Shaping a nanobody against a fungal CENP-V/GFA domain

The target was a CENP-V/GFA domain-containing protein from the Dothideomycetes, and its sequence here may represent just one domain. The site combined largely hydrophobic strand residues with neighboring loops and a charged helical edge.

Target sequence: MEGGCFCGKVRYSVSGDPVAKALCHCLDCRKITGSTYSTNAIFPKDGFKLVSGTPKQHAVKADSGNTITSHFCGDCGSTMWRDGNAFPGMMVFKVGTFDDVNAFDKFKPGAELFAPERVSWVPEMEGAAQKKAMS

Starting nanobody: QVQLVESGGGLVQAGGSLRLSCAASGFTGEIYYLAWYRQAPGKEREWVAAIFTIFDEIKYADSVKGRFTISRDNAKNTVYLQMNSLKPEDTAVYYCYVGDDGGYWGQGTQVTVSA

Backbone model:
Amino acid sequence: MEGGCFCGKVRYSVSGDPVAKALCHCLDCRKITGSTYSTNAIFPKDGFKLVSGTPKQHAVKADSGNTITSHFCGDCGSTMWRDGNAFPGMMVFKVGTFDDVNAFDKFKPGAELFAPERVSWVPEMEGAAQKKAMS
Amino acid sequence: QVQLVESGGGLVQAGGSLRLSCAASGFTGEIYYLAWYRQAPGKEREWVAAIFTIFDEIKYADSVKGRFTISRDNAKNTVYLQMNSLKPEDTAVYYCYVGDDGGYWGQGTQVTVSA
Repeated sequence: MEGGCFCGKVRYSVSGDPVAKALCHCLDCRKITGSTYSTNAIFPKDGFKLVSGTPKQHAVKADSGNTITSHFCGDCGSTMWRDGNAFPGMMVFKVGTFDDVNAFDKFKPGAELFAPERVSWVPEMEGAAQKKAMS
Repeated sequence: QVQLVESGGGLVQAGGSLRLSCAASGFTGEIYYLAWYRQAPGKEREWVAAIFTIFDEIKYADSVKGRFTISRDNAKNTVYLQMNSLKPEDTAVYYCYVGDDGGYWGQGTQVTVSA
């Protein structure tokens, strides 16, 4: 799977199958995406390649003590993936930054994280596990 | 307090088998992730296998698919790694990792596979 930022300056590839697919309703994801939730596919970092460009990083410490780092384009602002201690050695890709126009259909979420934070006019996804938080 | 105790490591010849155990206690949250990682000398710690309990999924690194099996026993609060057809390149310290709001590592158990 190939992907990149909106302006095209940062390009990446990730090989293999995702280990997980989820929506995240947490407040951080809403701020990061400017949306009601984020759509995520989790891959082991072993299949990742930075093809061109240099993303910027922004690290935060969650209430759990875990560090979570966003990787984004410094020119256009697109957040492409996040990583951290919650799933060591994994990369959490924002599915909207994949090039395939069918990426959202291919990576249908199996879970909704932080489900109590779901905005009231967004329906629950049928068939997805409903989780209070990451844990 | 959360405690993770690995056991079952040791010295084994290539082609042999070992079963690692990780006894878990003191968790108060819902466990979302159970995994095994390994670290060979001079290398970064790498992911080996995981149970994503939030997705009902079990996944393996390509290097161990078909040879290793992760499992759990909820009654014993124990995570297992069955390692078959062992190769010298499987030599490492093996760590269990449990995620439940936070993230917790075991102390590690040495696995040595001789030619």

Residues are numbered sequentially along each chain, not by an antibody scheme. Every structure and binding change here came from computer prediction, and none was measured in the lab.

At the start, the nanobody's Y32 and Y33 in CDR1 touched the target's F87, while its Y37, Y97 and W105 gathered around the target's P88. In CDR2, F52, I54, F55 and K59 lay along the target's strands. This design served as the current lead until a trial improved on it.

The first trial, F52W, was predicted to be harmful. The CDR2 phenylalanine had rested against the target's V19 and F87. Tryptophan kept both and reached A20 and I42, and the binder's Y97 gained a hydrogen bond to the target's A86 backbone. These richer contacts did not explain the loss.

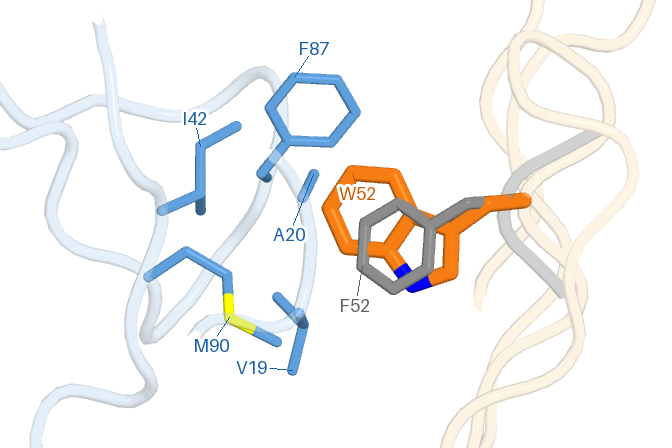
F52W beside the target's V19, A20, I42, F87 and M90, with the old side chain gray, the new one orange and target residues blue. Each close-up shows one of several predicted models, with close polar atoms joined by dashes; only those that persist from model to model count as bonds in the text.

With K59Y, the modelled interface deteriorated. Lysine and tyrosine both lay against the target's V19, so the ring brought no new partner. It may have fitted that small side chain less well than a flexible chain did.

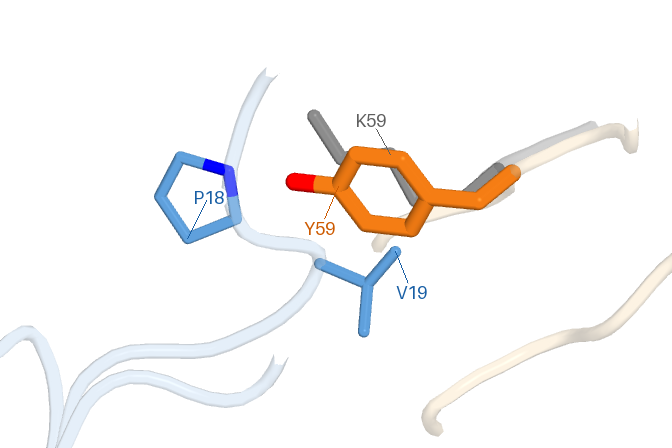
K59Y with the target's P18 and V19.

Y32R+F55Y+Y97L was computed to be highly unfavorable. The binder's Y32 and Y97 had hydrogen-bonded to the target's backbone at A86 and N85, and its F55 had covered the target's A20, A22 and A111. The variant could not be placed reliably, leaving no new contacts to interpret and no single substitution to blame.

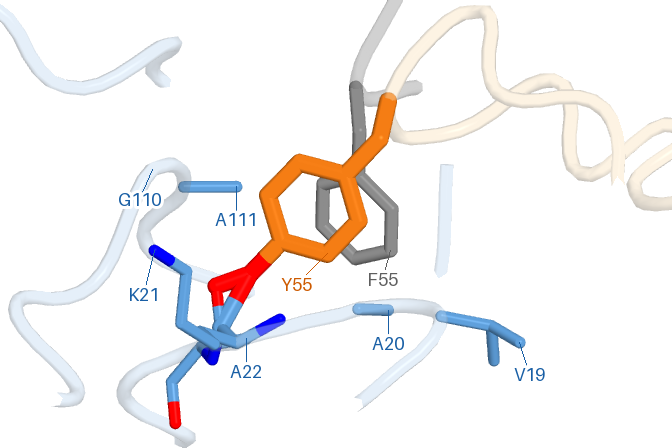
F55Y with the target's V19, A20, K21, A22, G110 and A111.

For Y32K+T53V+F55L, the predicted effect was strongly negative. Lysine lost the tyrosine's hydrogen bond and only grazed the target's M134. Valine gave up threonine's faint contact with the target's K131, and leucine merely brushed the alanine patch. A new bond from the binder's D101 backbone to the target's N66 apparently could not offset the thinner packing.

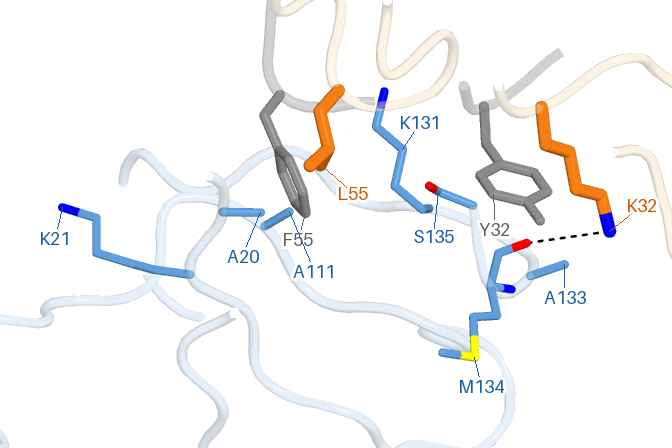
F55L and Y32K near the target's A20, A111, K131, M134 and S135.

The variant I54D+F55W+D100N was predicted to bind more weakly. Aspartate bonded through its backbone to the target's K131 but abandoned L113, which isoleucine had covered. Tryptophan hardly engaged the alanine patch, and position 100 in CDR3 had no lasting contact either way. Lost hydrophobic packing in CDR2 was a plausible cause.

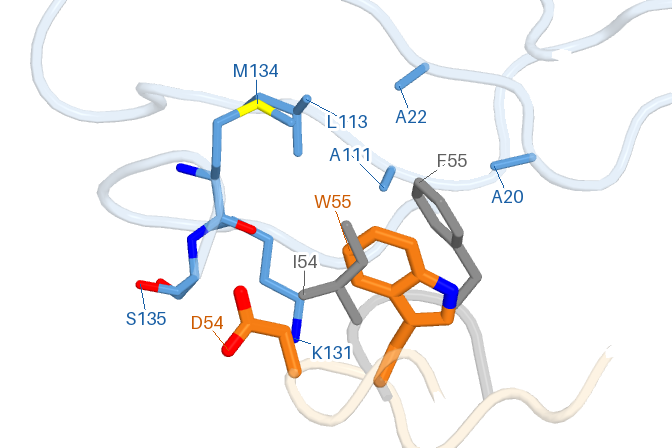
I54D and F55W among the target's A20, A22, A111, L113 and K131.

F55L on its own was predicted to be harmful. Leucine held the target's A20 and A111 but lost A22, and the binder's Y32 let go of the target's S135. A flat ring probably covered these small alanines better than a shorter, branched side chain.

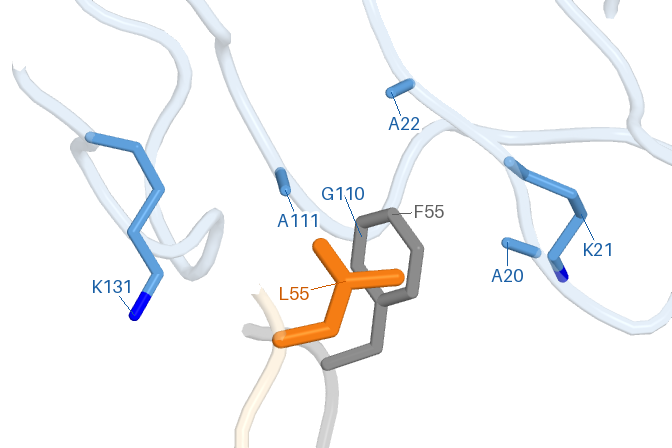
F55L with the target's A20, A22 and A111.

The modelled interface improved with G99F. This CDR3 glycine had made no consistent contact, whereas phenylalanine settled against the target's N66 and A86, presumably filling unused space. The binder's Y32 lost its hydrogen bond to the target's A86 backbone and its contact with F87, but the binder's Y97 and F55, respectively, picked up those partners. This variant became the current lead.

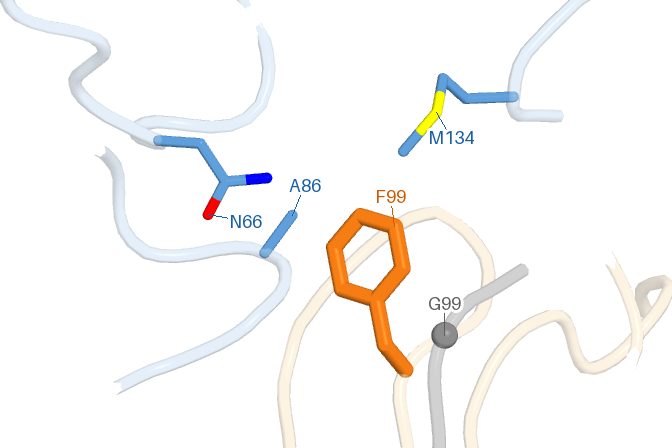
G99F with the target's N66, A86 and M134.

F55Y+F99W+D101E was predicted to bind far more weakly. In the current lead, F55 touched the target's A20, A22, I42, F87 and L113, and D101 skimmed its S64 and N66. No dependable binding arrangement emerged for the variant. All three side chains had grown, so crowding was possible, but the cause remained unresolved.

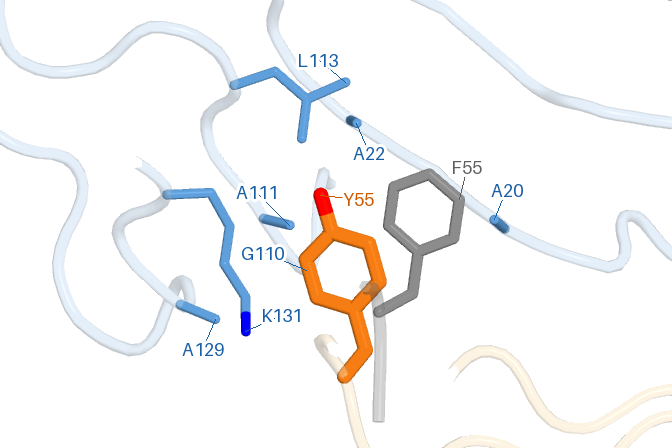
F55Y near the target's A20, A22, A111 and L113, with the variant laid onto the earlier design's pose.

The predicted effect of I54S+F99E was negative. Serine exchanged packing against the target's L113, K131 and M134 for a hydrogen bond to the M134 backbone. Glutamate kept the target's A86 and bonded to the F87 backbone, but left N66. The contacts that the binder's F55 and Y97 had gained with G99F also vanished. The polar bonds seemed a poor trade for hydrophobic surface.

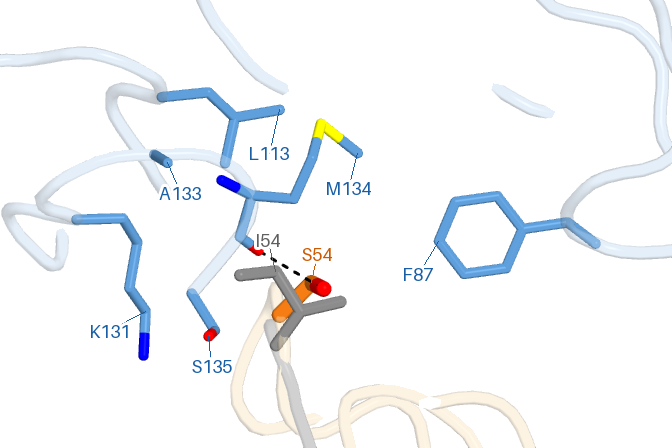
I54S with the target's F87, L113, K131 and M134.

F52W+K59I was computed to be favorable and became the current lead. Tryptophan now lay against the target's I42, F87 and M90, leaving V19, where isoleucine replaced lysine as a hydrophobic partner. The binder's F99 gained the target's F87, although F55 lost it and I54 lost the target's K131. Since F52W alone had been unfavorable in the starting design, its value may have depended on I59 or F99, or isoleucine may have supplied the gain.

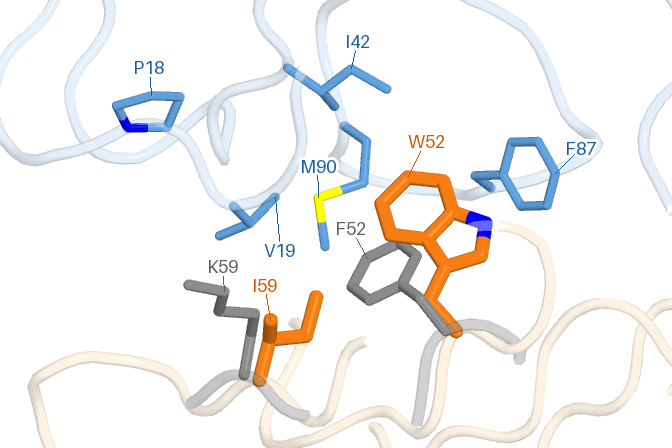
F52W and K59I with the target's V19, I42, F87 and M90.

Y32L+T53D+G102S was predicted to be helpful, and all three substitutions were carried forward. Leucine only grazed the target's M134, where tyrosine had pressed against both M134 and S135. Aspartate turned a faint contact with the target's K131 into a backbone hydrogen bond, and its charge may have suited that lysine. Serine in CDR3 lightly touched the target's S64 as well as N66, and the binder's I54 gained the target's F87. No substitution could be credited separately.

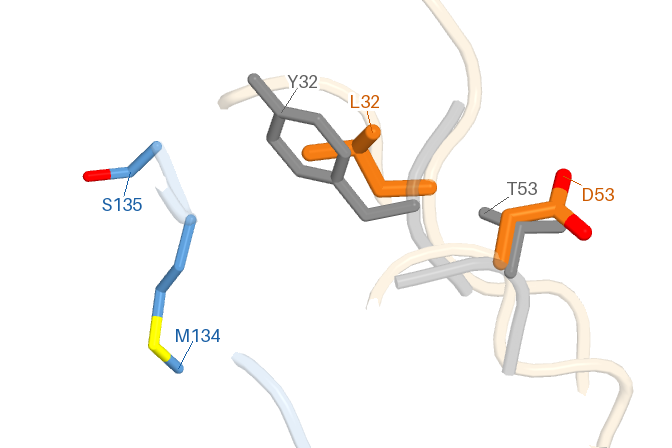
Y32L and T53D with the target's M134 and S135.

With F99E alone, the modelled interface deteriorated sharply. Glutamate still touched the target's A86 and F87 and even formed a hydrogen bond to N66. The likely cost was placing a charge against nonpolar residues, with no positive partner to repay the loss of water.

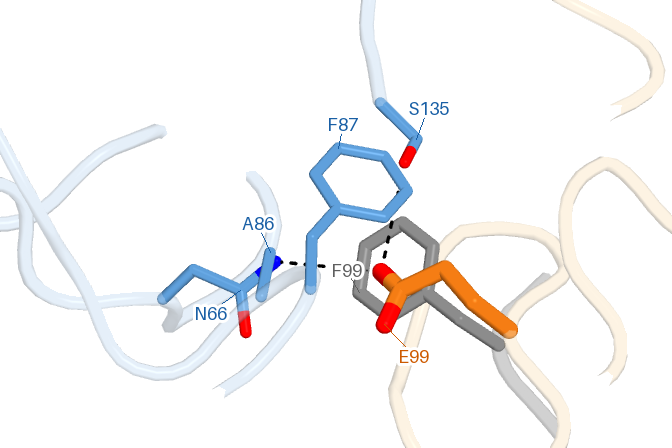
F99E with the target's N66, A86, F87 and S135.

I59A was computed to be unfavorable. Alanine still touched the target's V19, but the binder's W52 now contacted that valine too, and its F99 lost the target's F87. The bulk of isoleucine may have helped hold the surrounding packing in place.

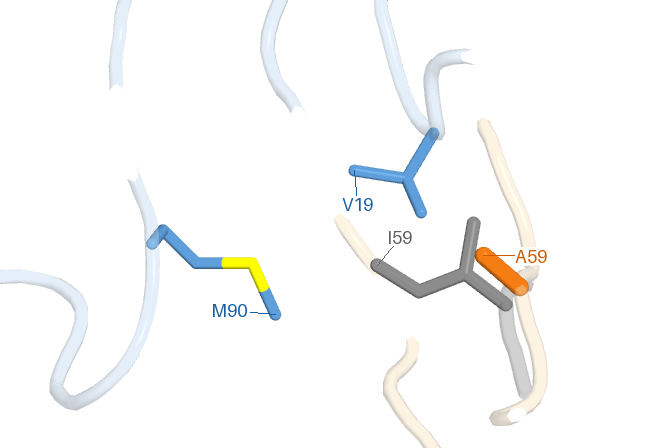
I59A with the target's V19 and M90.

The reversion F99G was predicted to bind more weakly. Removing the ring erased this position's contacts with the target's N66, A86 and F87. The penalty was smaller than for glutamate, suggesting that an empty space here cost less than a misplaced charge.

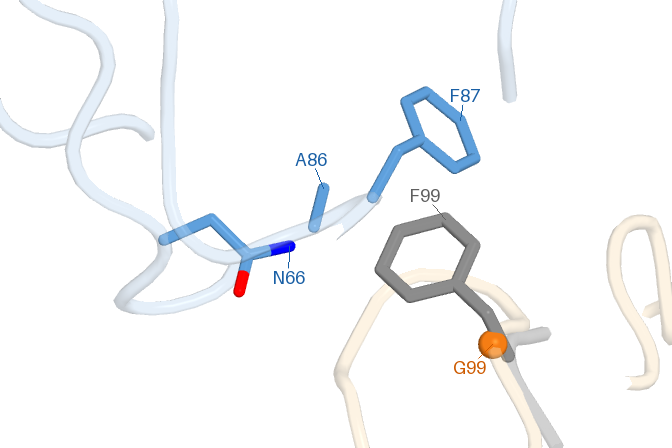
F99G with the target's N66, A86 and F87.

For I54E, the predicted effect was negative. Isoleucine had nestled among the target's F87, L113 and M134, while glutamate made only glancing contacts and no salt bridge with nearby K131. Together with the aspartate and serine variants, this suggested that the position needed a hydrophobic side chain.

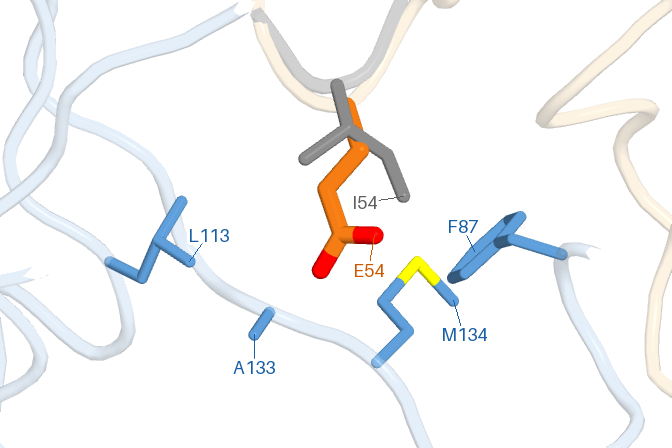
I54E with the target's F87, L113, A133 and M134.

L32Y+W52F+I59K, which restored three starting residues, was predicted to be harmful. Tyrosine regained the target's M134 and S135, and lysine stayed on V19, but phenylalanine traded I42, F87 and M90 for V19 alone. The binder's F55 recovered the target's F87 while F99 lost it, and D53 lost its bond to the target's K131. Restored CDR1 contact apparently did not make up for these losses.

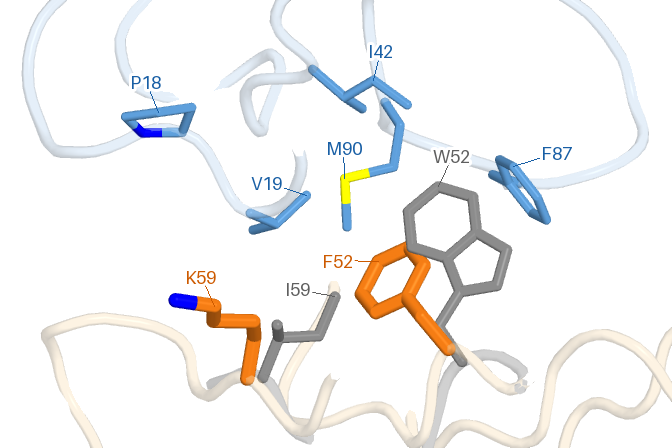
W52F and I59K with the target's V19, I42, F87 and M90.

The modelled interface deteriorated with F55Y+I59V+D101S. Tyrosine and valine kept their predecessors' partners, and position 101 added a backbone hydrogen bond to the target's S64 alongside the one to N66. The contacts offered no clear explanation, though a hydroxyl on a nonpolar patch or a smaller side chain at 59 could have contributed.

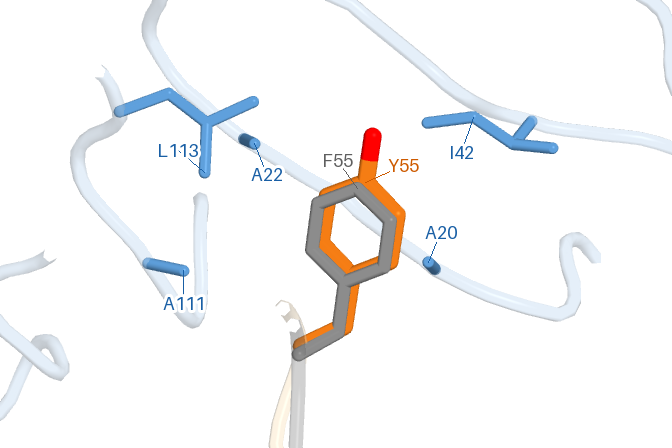
F55Y with the target's A20, A22, I42, A111 and L113.

Y97D was computed to be highly unfavorable. This CDR3 tyrosine had hydrogen-bonded to the target's backbone at N85 and A86 while lying against A86 and P88. Aspartate only brushed the target's N66, and the nanobody shifted. The binder's Y33 moved from the target's F87 to P88 and its E57 met the target's V19, while its Y37 hydrogen bond and E44 salt bridge broke. The tyrosine thus appeared to anchor the whole arrangement.

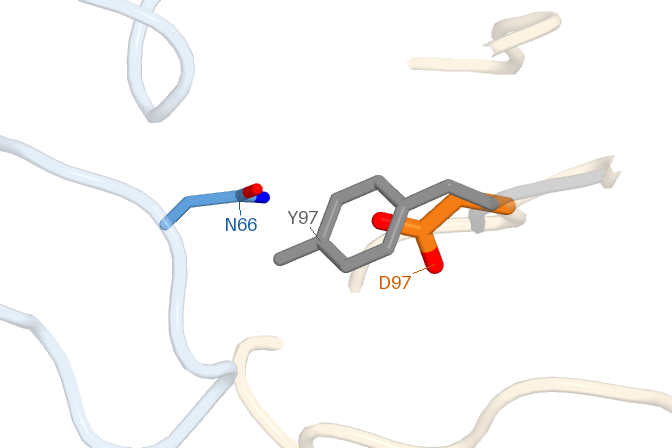
Y97D with the target's N66, the old binder laid onto the new pose.

The best design overall carried Y32L+F52W+T53D+K59I+G99F+G102S. It was predicted to bind far more tightly than the start, with a confidently modelled interface.

Final nanobody: QVQLVESGGGLVQAGGSLRLSCAASGFTGEILYLAWYRQAPGKEREWVAAIWDIFDEIIYADSVKGRFTISRDNAKNTVYLQMNSLKPEDTAVYYCYVFDDSGYWGQGTQVTVSA

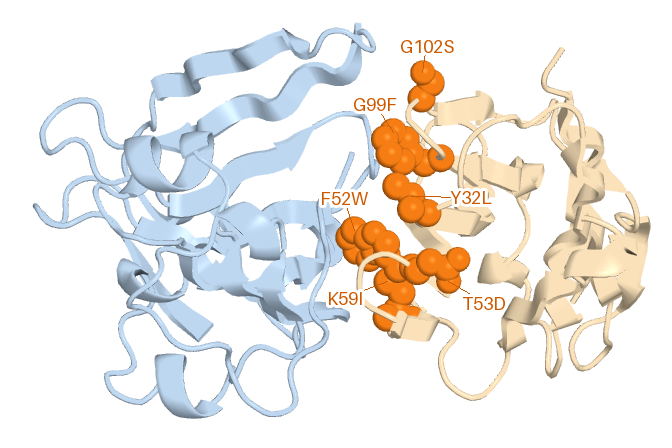
The final complex, with the target pale blue, the binder pale orange and side chains that differ from the start as orange spheres.

The predictions favored a binder that gripped the target's N85 to P88 loop. The binder's Y97 supplied both a ring and hydrogen bonds to that backbone, supported by Y33, Y37 and W105, while phenylalanine at 99 covered the target's N66, A86 and F87. Along the strands, they favored hydrophobic side chains of the appropriate size: isoleucine at 54 against the target's L113, phenylalanine at 55 over A20 and A22, and isoleucine at 59 on V19. Tryptophan at 52, reaching the target's I42 and M90, was favored only in company with other substitutions.

Charge sat best at the rim, where the binder's E44 and D56 formed salt bridges with the target's K45 and K131, although neither was tested by substitution. The predictions argued against acidic side chains at 54, 97 or 99, against replacing F55, and against alanine or tyrosine at 59. They also argued against trading hydrophobic packing for an extra hydrogen bond.